# Nanobody variants against a lipoate--protein ligase

The target was a lipoate--protein ligase from Candidatus Naiadarchaeales, or possibly one domain of it.

Target sequence: MKTKSSEKIAGGKLVRVELDFESKINSAKITGDFFMHPETVIEDLEKSLKGLSAAAEQIEIKNKLDKIISEKNATLYGVTTDDIARVAKTALGVKQ

Starting nanobody, numbered sequentially along the chain: QVQLQESGGGLVQAGGSLRLSCAASGTIFRLNPYGWYRQAPGKERELVAGILASGEAVYADSVKSRFTISRDNAKNTVYLQMNSLKPEDTAVYYCAARNYREGFNLYWGQGTQVTVSS

Predicted complex (target, then binder):
Amino acid sequence: MKTKSSEKIAGGKLVRVELDFESKINSAKITGDFFMHPETVIEDLEKSLKGLSAAAEQIEIKNKLDKIISEKNATLYGVTTDDIARVAKTALGVKQ
Amino acid sequence: QVQLQESGGGLVQAGGSLRLSCAASGTIFRLNPYGWYRQAPGKERELVAGILASGEAVYADSVKSRFTISRDNAKNTVYLQMNSLKPEDTAVYYCAARNYREGFNLYWGQGTQVTVSS
């Protein structure tokens, strides 16, 4: 099942999450109006969501993302991991 | 595809100012975030400043209060105003653009040299 969600967060910045999931997340794509350094860490964020339950709470998603940010010594500019997690949680709730 | 042309680099004394320009074409300018990156000899390329499609500016800690990024949507141009320049600001400065709907890949300009003499 493939779903997507977008949200304009504070300041009108677009955040978008696309998920492929059944009972668990198979893959994710994260895009939006923000910067990340190093830019390649986005792939690690996307991979970190694989295997999470489709019933995962926003805080569980956020904690996965935070761990990657810390491990890779990455910086997000313009958004937070909570913003990304909220959009991802919304994408898990989209009906077919 | 996005095409980027930097200008405004050069030699300047410490404490001086420069303004870099990046003319963009090949995309809908106002819908993309743009960034300035720099690479000093022997170092990795690093983000200096970014301007989001929303208009929000972001800065690396090393340049906060000294550098200002801005955009002119009528001219499809991004600017970097660099004040209070230090020798450690010496680098090749690159303009970069991203179509945030197509992922995180950056489109790069050719770069412009900034040299700050002590």
């Amino acid at each position: 099942m493939k779903t997507k969600s977008s949200e304009k967060i504070a300041g009108g910045k677009l955040v978008r999450v696309e998920l492929d999931f059944e009972s668990k997340i198979n893959s994710a794509k994260i895009t939006g109006d923000f910067f990340m350094h190093p830019e390649t860490v986005i792939e690690d964020l996307e991979k970190s969501l694989k295997g999470l339950s489709a019933a995962a709470e926003q805080i569980e998603i956020k904690n996965k993302l935070d761990k990657i940010i810390s491990e890779k010594n990455a910086t997000l500019y313009g958004v937070t991991t909570d913003d990304i997690a909220r959009v991802a949680k919304t994408a898990l709730g989209v009906k077919q | 595809q996005v095409q980027l042309q930097e200008s405004g680099g050069g030699l300047v004394q410490a404490g001086g100012s420069l303004r870099l320009s990046c003319a963009a074409s090949g995309t809908i300018f106002r819908l993309n975030p743009y960034g300035w990156y720099r690479q000093a000899p022997g170092k990795e390329r690093e983000l200096v400043a970014g301007i989001l499609a929303s208009g929000e500016a972001v800065y690396a800690d090393s340049v906060k209060s000294r550098f200002t990024i801005s955009r002119d949507n009528a001219k499809n141009t991004v600017y970097l105003q660099m004040n209070s320049l230090k020798p450690e600001d010496t680098a090749v400065y690159y303009c970069a653009a991203r179509n945030y709907r197509e992922g995180f890949n950056l489109y790069w300009g050719q770069g412009t040299q900034v040299t700050v003499s002590s």

All structures and the effects of all swaps were computational predictions, not measurements.

1. The first variant made the swaps R98Q/F104D in the nanobody's CDR3. R98 had hydrogen-bonded to the backbone of target G32 and F34, and F104 had rested against target F34 and I42. Predicted affinity decreased, so the starting design remained the parent sequence. Q98 only grazed the arginine's partners and D104 only grazed target K29, suggesting that both a polar anchor and a hydrophobic one had gone.

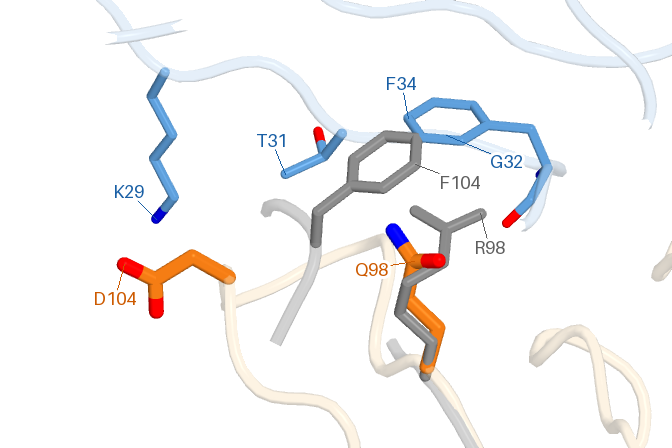
R98Q/F104D near target K29, T31, G32 and F34, with the old binder laid onto the new pose (old side chains gray, new ones orange, target residues blue). These views use one predicted model apiece and draw its polar contacts as dashes; only those that persist from model to model count as bonds in the text.

2. G35I/L106M replaced a CDR1 glycine that brushed target F35 and a CDR3 leucine lying against target E39. The modelled interface was about as good as before, and neither swap was kept. I35 and M106 packed against those same partners, and binder R98 gained packing, but binder P33 lost target F35. Contacts seem to have been redistributed with no net benefit.

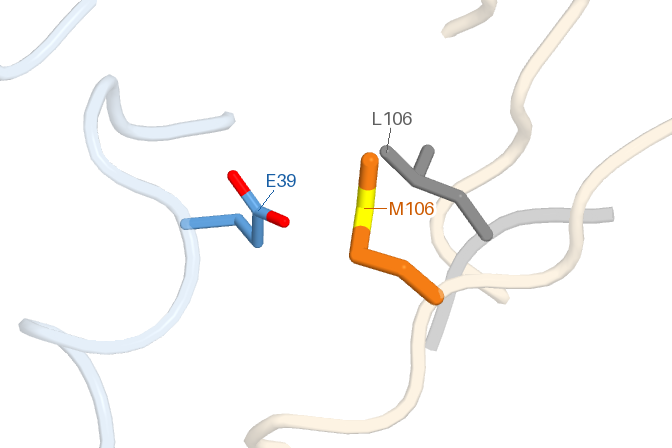
L106M beside target E39.

3. L52D/Y100R put charges at two packing positions. L52 in CDR2 had touched target K13, D33, F34 and F35, while Y100 in CDR3 had covered target L14, G32 and D33. The predicted loss was large. D52 formed a salt bridge with target K13 and R100 formed one with target D33, but D52 left both phenylalanines and sat near the like-charged D33. Binder A53 and S54 also lost their backbone hydrogen bonds to that aspartate. Repulsion and lost contacts probably outweighed the new ion pairs.

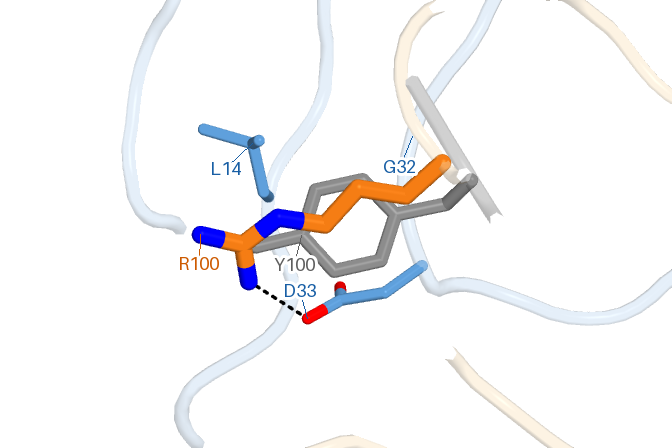
Y100R with target L14, G32 and D33.

4. In L52F/R98M, the leucine between target K13 and F35 became aromatic, and the arginine bonded to the target backbone became nonpolar. The modelled interface deteriorated. F52 kept the leucine's partners and added target G78, while M98 lay against target F34 and F35. The extra packing apparently could not repay the hydrogen bonds lost at binder positions 53, 54 and 98.

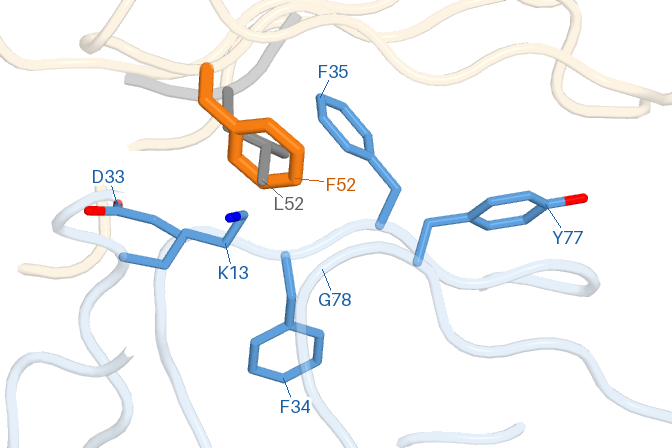
L52F among target K13, D33, F34, F35, Y77 and G78.

5. R98N/L106A shortened two CDR3 side chains, one bonded to target G32 and F34, the other touching target E39. The result was a predicted loss. N98 retained only the bond to the target F34 backbone, and A106 had no consistent contact. Asparagine likely lacked the reach to bridge both backbone sites, though the missing leucine may also have mattered.

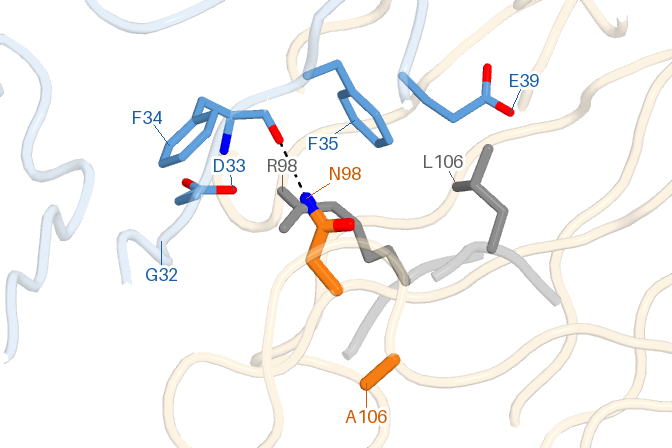
R98N/L106A with target G32, D33, F34, F35 and E39.

6. L52Y/Y100W enlarged the leucine on target K13 and D33 to F35, along with the tyrosine on target L14, G32 and D33. Predicted affinity fell. Y52 hydrogen-bonded to the backbone of target Y77, and W100 reached target R16 while leaving D33. As with F52, binder A53 and S54 lost their bonds to target D33, which suggests that a ring at position 52 displaced the neighboring backbone.

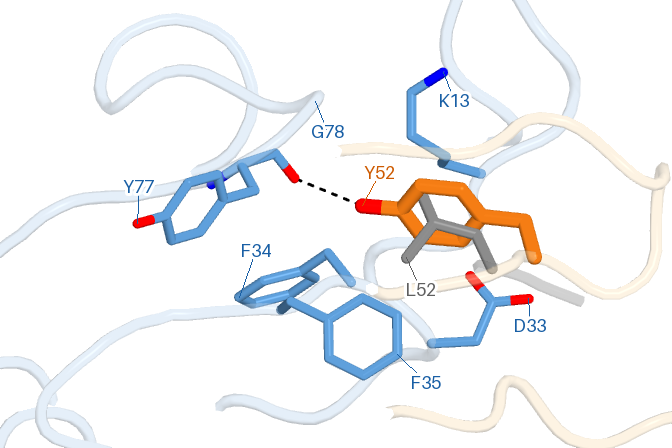
L52Y surrounded by target K13, D33, F34, F35, Y77 and G78.

7. Y34V/A53V changed a CDR1 tyrosine that scarcely met target F35 and a CDR2 alanine whose backbone bonded to target D33. The modelled interface improved, and this variant became the parent sequence. V53 kept the hydrogen bond and also packed against target D33, V34 stayed marginal, and framework residue L47 gained contact with target H37. Added packing around an intact bond is a plausible explanation, although the swaps were not tested separately.

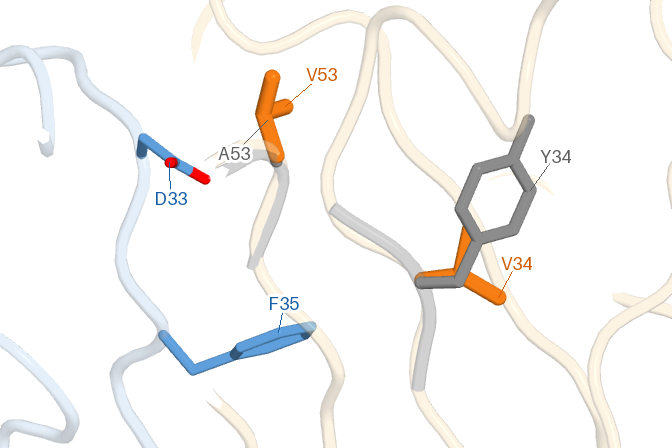
Y34V/A53V near target D33 and F35.

8. V34Y/L106F restored the tyrosine at the fringe of target F35 and replaced the leucine on target E39. Predicted affinity was essentially unchanged, so the parent sequence stood. F106 touched both target F35 and E39, while framework residue Y37 lost its hydrogen bond and packing with target E39. These changes may have cancelled out, and position 34 again made little contact.

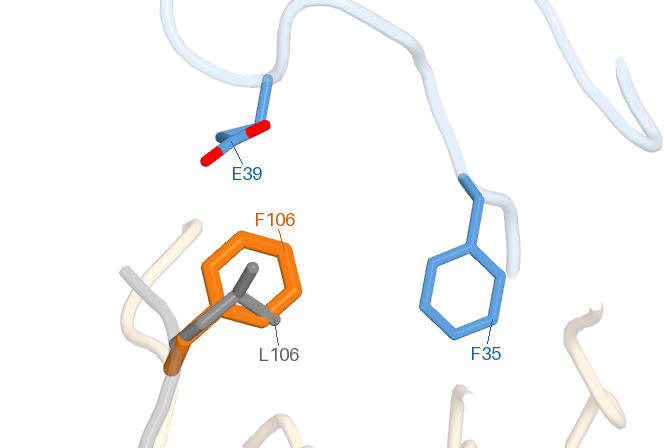
L106F next to target F35 and E39.

9. Both swaps in G50K/S54T lay in CDR2. G50 had been just within reach of target F35, and S54 had touched target K13 while bonding through its backbone to target D33. The modelled interface deteriorated sharply. The nanobody could not be placed reliably on the target, so no contacts explain the result. One possibility is that lysine did not fit in the space left by glycine.

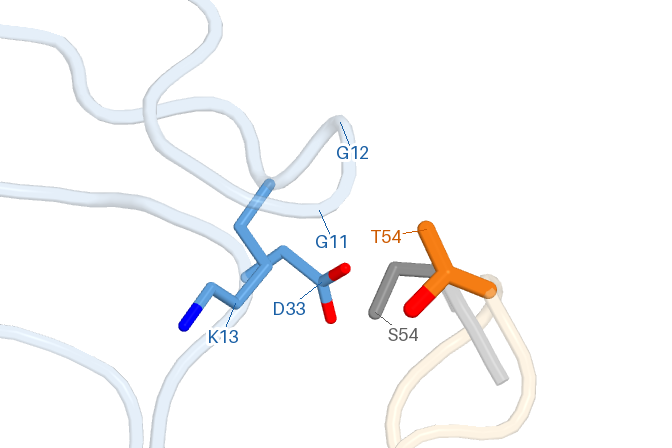
S54T near target G11, G12, K13 and D33, with the variant laid onto the earlier design's pose.

10. I51P/F104Y altered a CDR2 isoleucine that skimmed target F35 and the phenylalanine on target F34 and I42. A large predicted loss followed. Y104 kept both partners, but the nanobody shifted, bringing P51 against target K13, F34, F35 and Y77 and breaking framework contacts with target H37 and E39. Proline restricts the backbone and may have reshaped CDR2, though a cost from the new hydroxyl cannot be excluded.

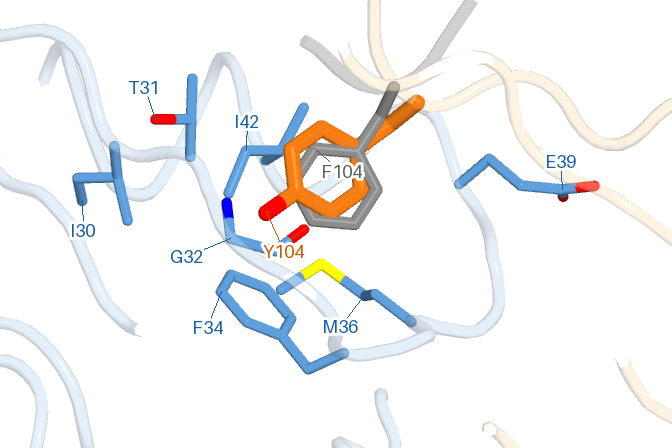
F104Y with nearby target residues, including F34, M36, E39 and I42.

11. S54N/Y100S replaced the serine at target K13 and D33 and the tyrosine that, in this parent sequence, lay on target L14 and G32. Predicted affinity decreased steeply. N54 bonded to the backbone of target G11 in place of the serine's contacts, and S100 touched only target G32. Losing both a bond to target D33 and the hydrophobic cover on target L14 was the likely cost.

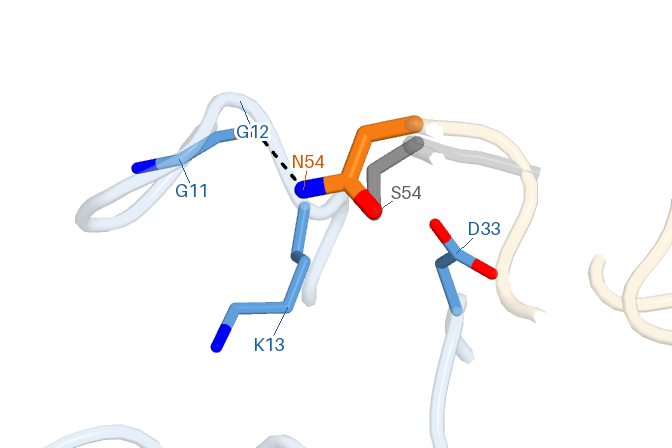
S54N beside target G11, G12, K13 and D33.

12. P33Y/G35W brought two aromatic residues into CDR1, where the proline had packed against target F35 and the glycine had hardly reached it. The modelled interface became much worse. Y33 contacted target D33 to F35 and bonded to the F34 backbone, while W35 met target F35 and Y77. However, binder S54 and E56 no longer packed against target K13, so the combined bulk may have pushed CDR2 out of place.

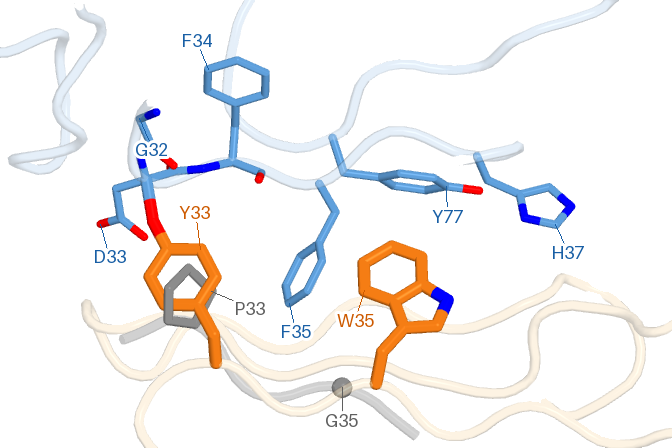
P33Y/G35W with target G32, D33, F34, F35, H37 and Y77.

13. Y59W/F104L exchanged a CDR2 tyrosine in faint contact with target Y77 and the ring on target F34 and I42. This gave a predicted loss. W59 remained peripheral, and L104 touched target I42 and E43 but no longer F34. Framework contacts with target H37 and E39 also disappeared. Leucine was perhaps too small to span the phenylalanine's two partners.

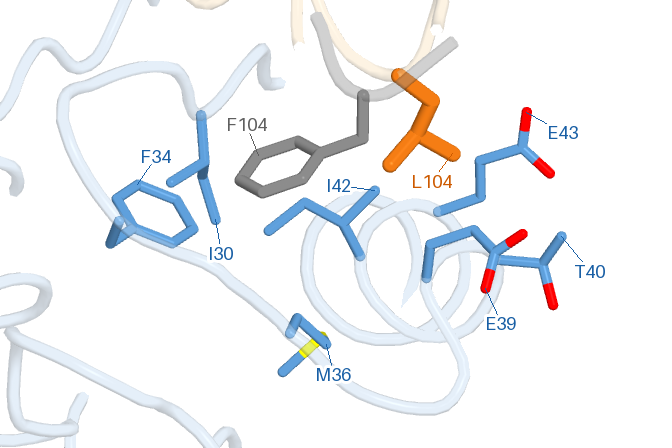
F104L among target residues including F34, M36, I42 and E43.

14. L52V/R98F trimmed the leucine spanning target K13 and D33 to F35, and put a ring where arginine had bonded to target G32 and F34. Predicted affinity dropped substantially. V52 reached only target D33 and F34, F98 lay on target F35 and E39, and binder Y100 left target L14 and G32. Phenylalanine's side chain cannot donate the arginine's hydrogen bonds, which probably compounded the thinner CDR2 packing.

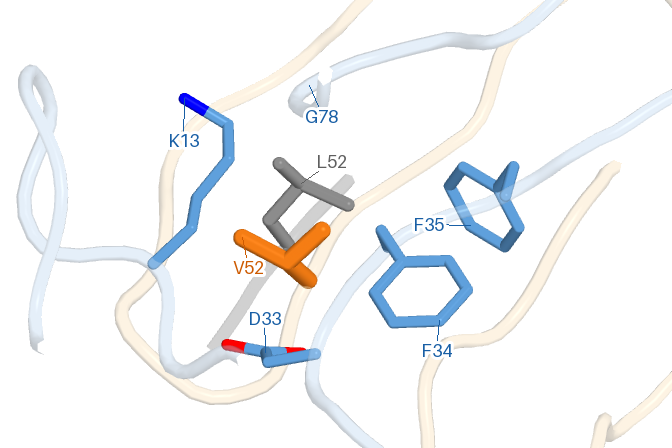
L52V with target K13, D33, F34, F35 and G78.

15. L52S/F104L reduced two side chains that shared target F34, the first also touching target K13, D33 and F35, the second target I42. The modelled interface deteriorated severely. S52 made only glancing contact with target D33 and F35, and L104 found no stable partner. The loss exceeded that of the other F104L variant, consistent with an important hydrophobic role for L52.

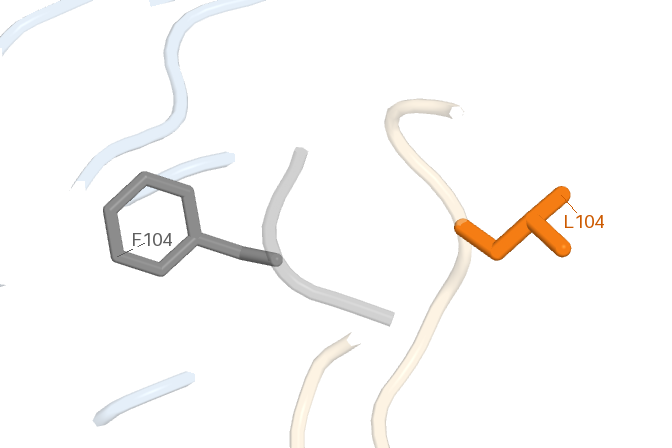
F104L with the old binder laid onto the new pose, and no target residue near enough to be drawn.

16. N99R/R101L changed two CDR3 residues: N99 had no lasting target contact, and R101 only brushed target T31. Predicted affinity increased, and both swaps joined Y34V/A53V in the parent sequence. L101 settled against target L14, R16, T31 and G32, while R99 stayed unengaged. Leucine plausibly suited this patch because it offered nonpolar surface to target L14 and brought no positive charge near target R16. An indirect effect of R99 remained possible.

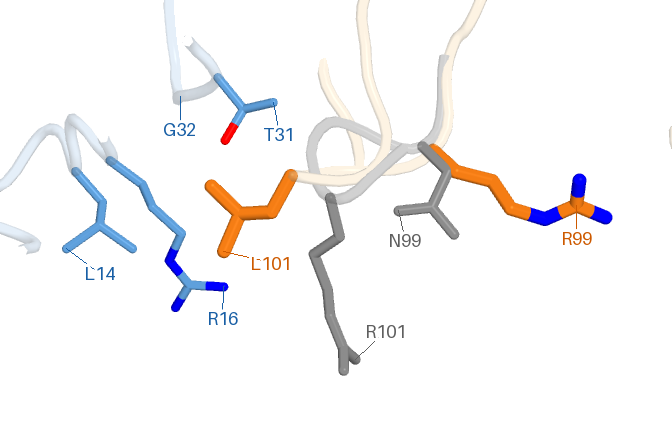
N99R/R101L with target L14, R16, T31 and G32.

17. S54D/F104W replaced the serine whose backbone bonded to target D33 and the phenylalanine against target F34 and I42. Relative to the new parent sequence, it was a predicted loss. W104 kept both partners, added target M36 and bonded to the backbone of target I30. D54 lost the serine's bond and placed a negative charge beside target D33, a repulsion that may have masked any benefit from the tryptophan.

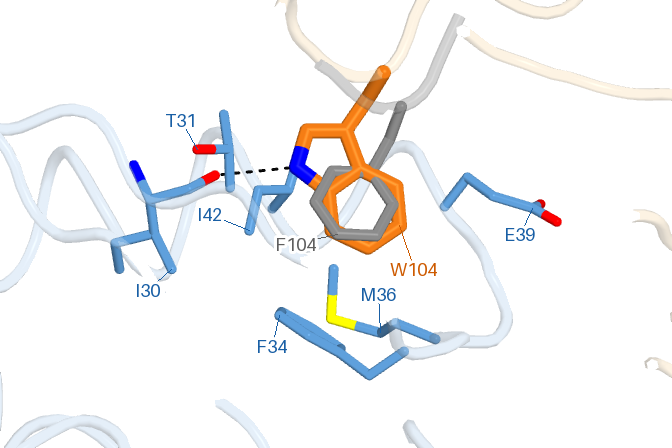
F104W amid target I30, T31, F34, M36, E39 and I42.

18. V34K/R98T altered the valine at the edge of target F35 and the arginine bridging the backbone of target G32 and F34. The modelled interface worsened. K34 remained marginal, and T98 packed against target F35 without either hydrogen bond. As in the earlier R98 variants, the incomplete backbone bonding was a likely contributor.

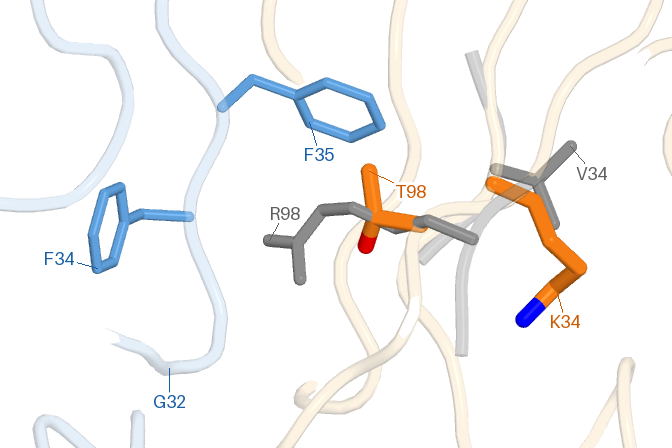
V34K/R98T near target G32, F34 and F35.

19. P33L/Y100I placed branched aliphatic residues where proline had touched target F35 and tyrosine had most recently touched target L14 and D33. There was a predicted gain, and both swaps were kept. L33 extended across target D33, F34 and F35. I100 packed against target L14, G32 and D33 and made a backbone-to-backbone hydrogen bond with G32, while binder Y37 regained target E39. Together the swaps appeared to fill space along the target loop without dislodging CDR2.

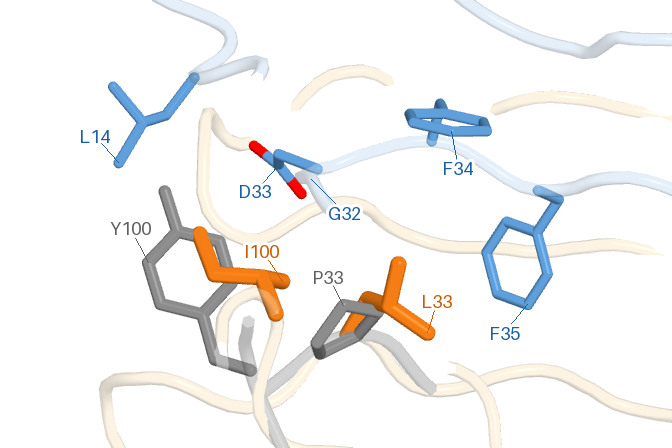
P33L/Y100I with target L14, G32, D33, F34 and F35.

Variant 19 was the best overall, carrying P33L/Y34V/A53V/N99R/Y100I/R101L. Its interface was modelled with confidence and represented a large predicted gain over the start.

Final sequence: QVQLQESGGGLVQAGGSLRLSCAASGTIFRLNLVGWYRQAPGKERELVAGILVSGEAVYADSVKSRFTISRDNAKNTVYLQMNSLKPEDTAVYYCAARRILEGFNLYWGQGTQVTVSS

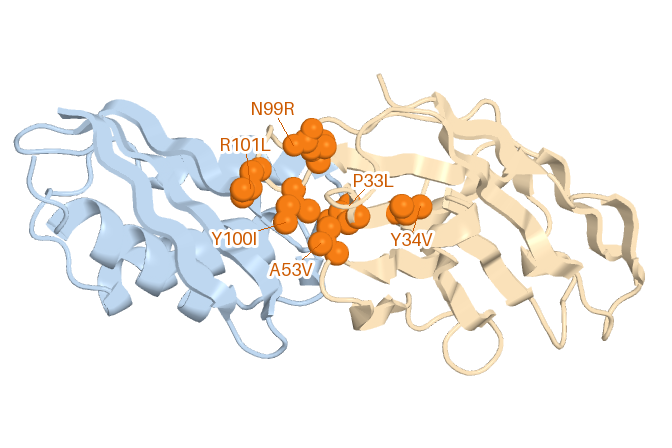
The final complex, with the target pale blue, the binder pale orange and the side chains that differ from the start shown as orange spheres.

The predictions favored a binder that surrounds the target's G32 to F35 loop with hydrogen bonds and moderately sized hydrophobic side chains. Arginine at binder position 98 bridged the backbone of target G32 and F34, and leucine at 52 fitted between target K13 and the loop. The backbones of binder V53 and S54 bonded to target D33, while binder E56 paired with target K13. Phenylalanine at 104 covered target F34, M36 and I42. Every variant that replaced binder L52, S54, R98 or F104 fared worse, although each carried a second swap.

Around that core, the predicted gains came with aliphatic residues, also introduced in paired swaps: leucine at 33 and valine at 53 against the loop, and isoleucine at 100 and leucine at 101 over target L14. Binder Y37, L47, V58 and L106 completed the surface over target F35, H37, E39 and Y77, with methionine or phenylalanine apparently tolerated at 106. Binder positions 34 and 99 made little or no direct contact.

The predictions disfavored variants with acidic residues near target D33, aromatic or smaller residues at 52, aromatics at both 33 and 35, lysine at 50 or proline at 51. New contacts generally failed to help when they came at the expense of the hydrogen bonds to target G32, D33 and F34.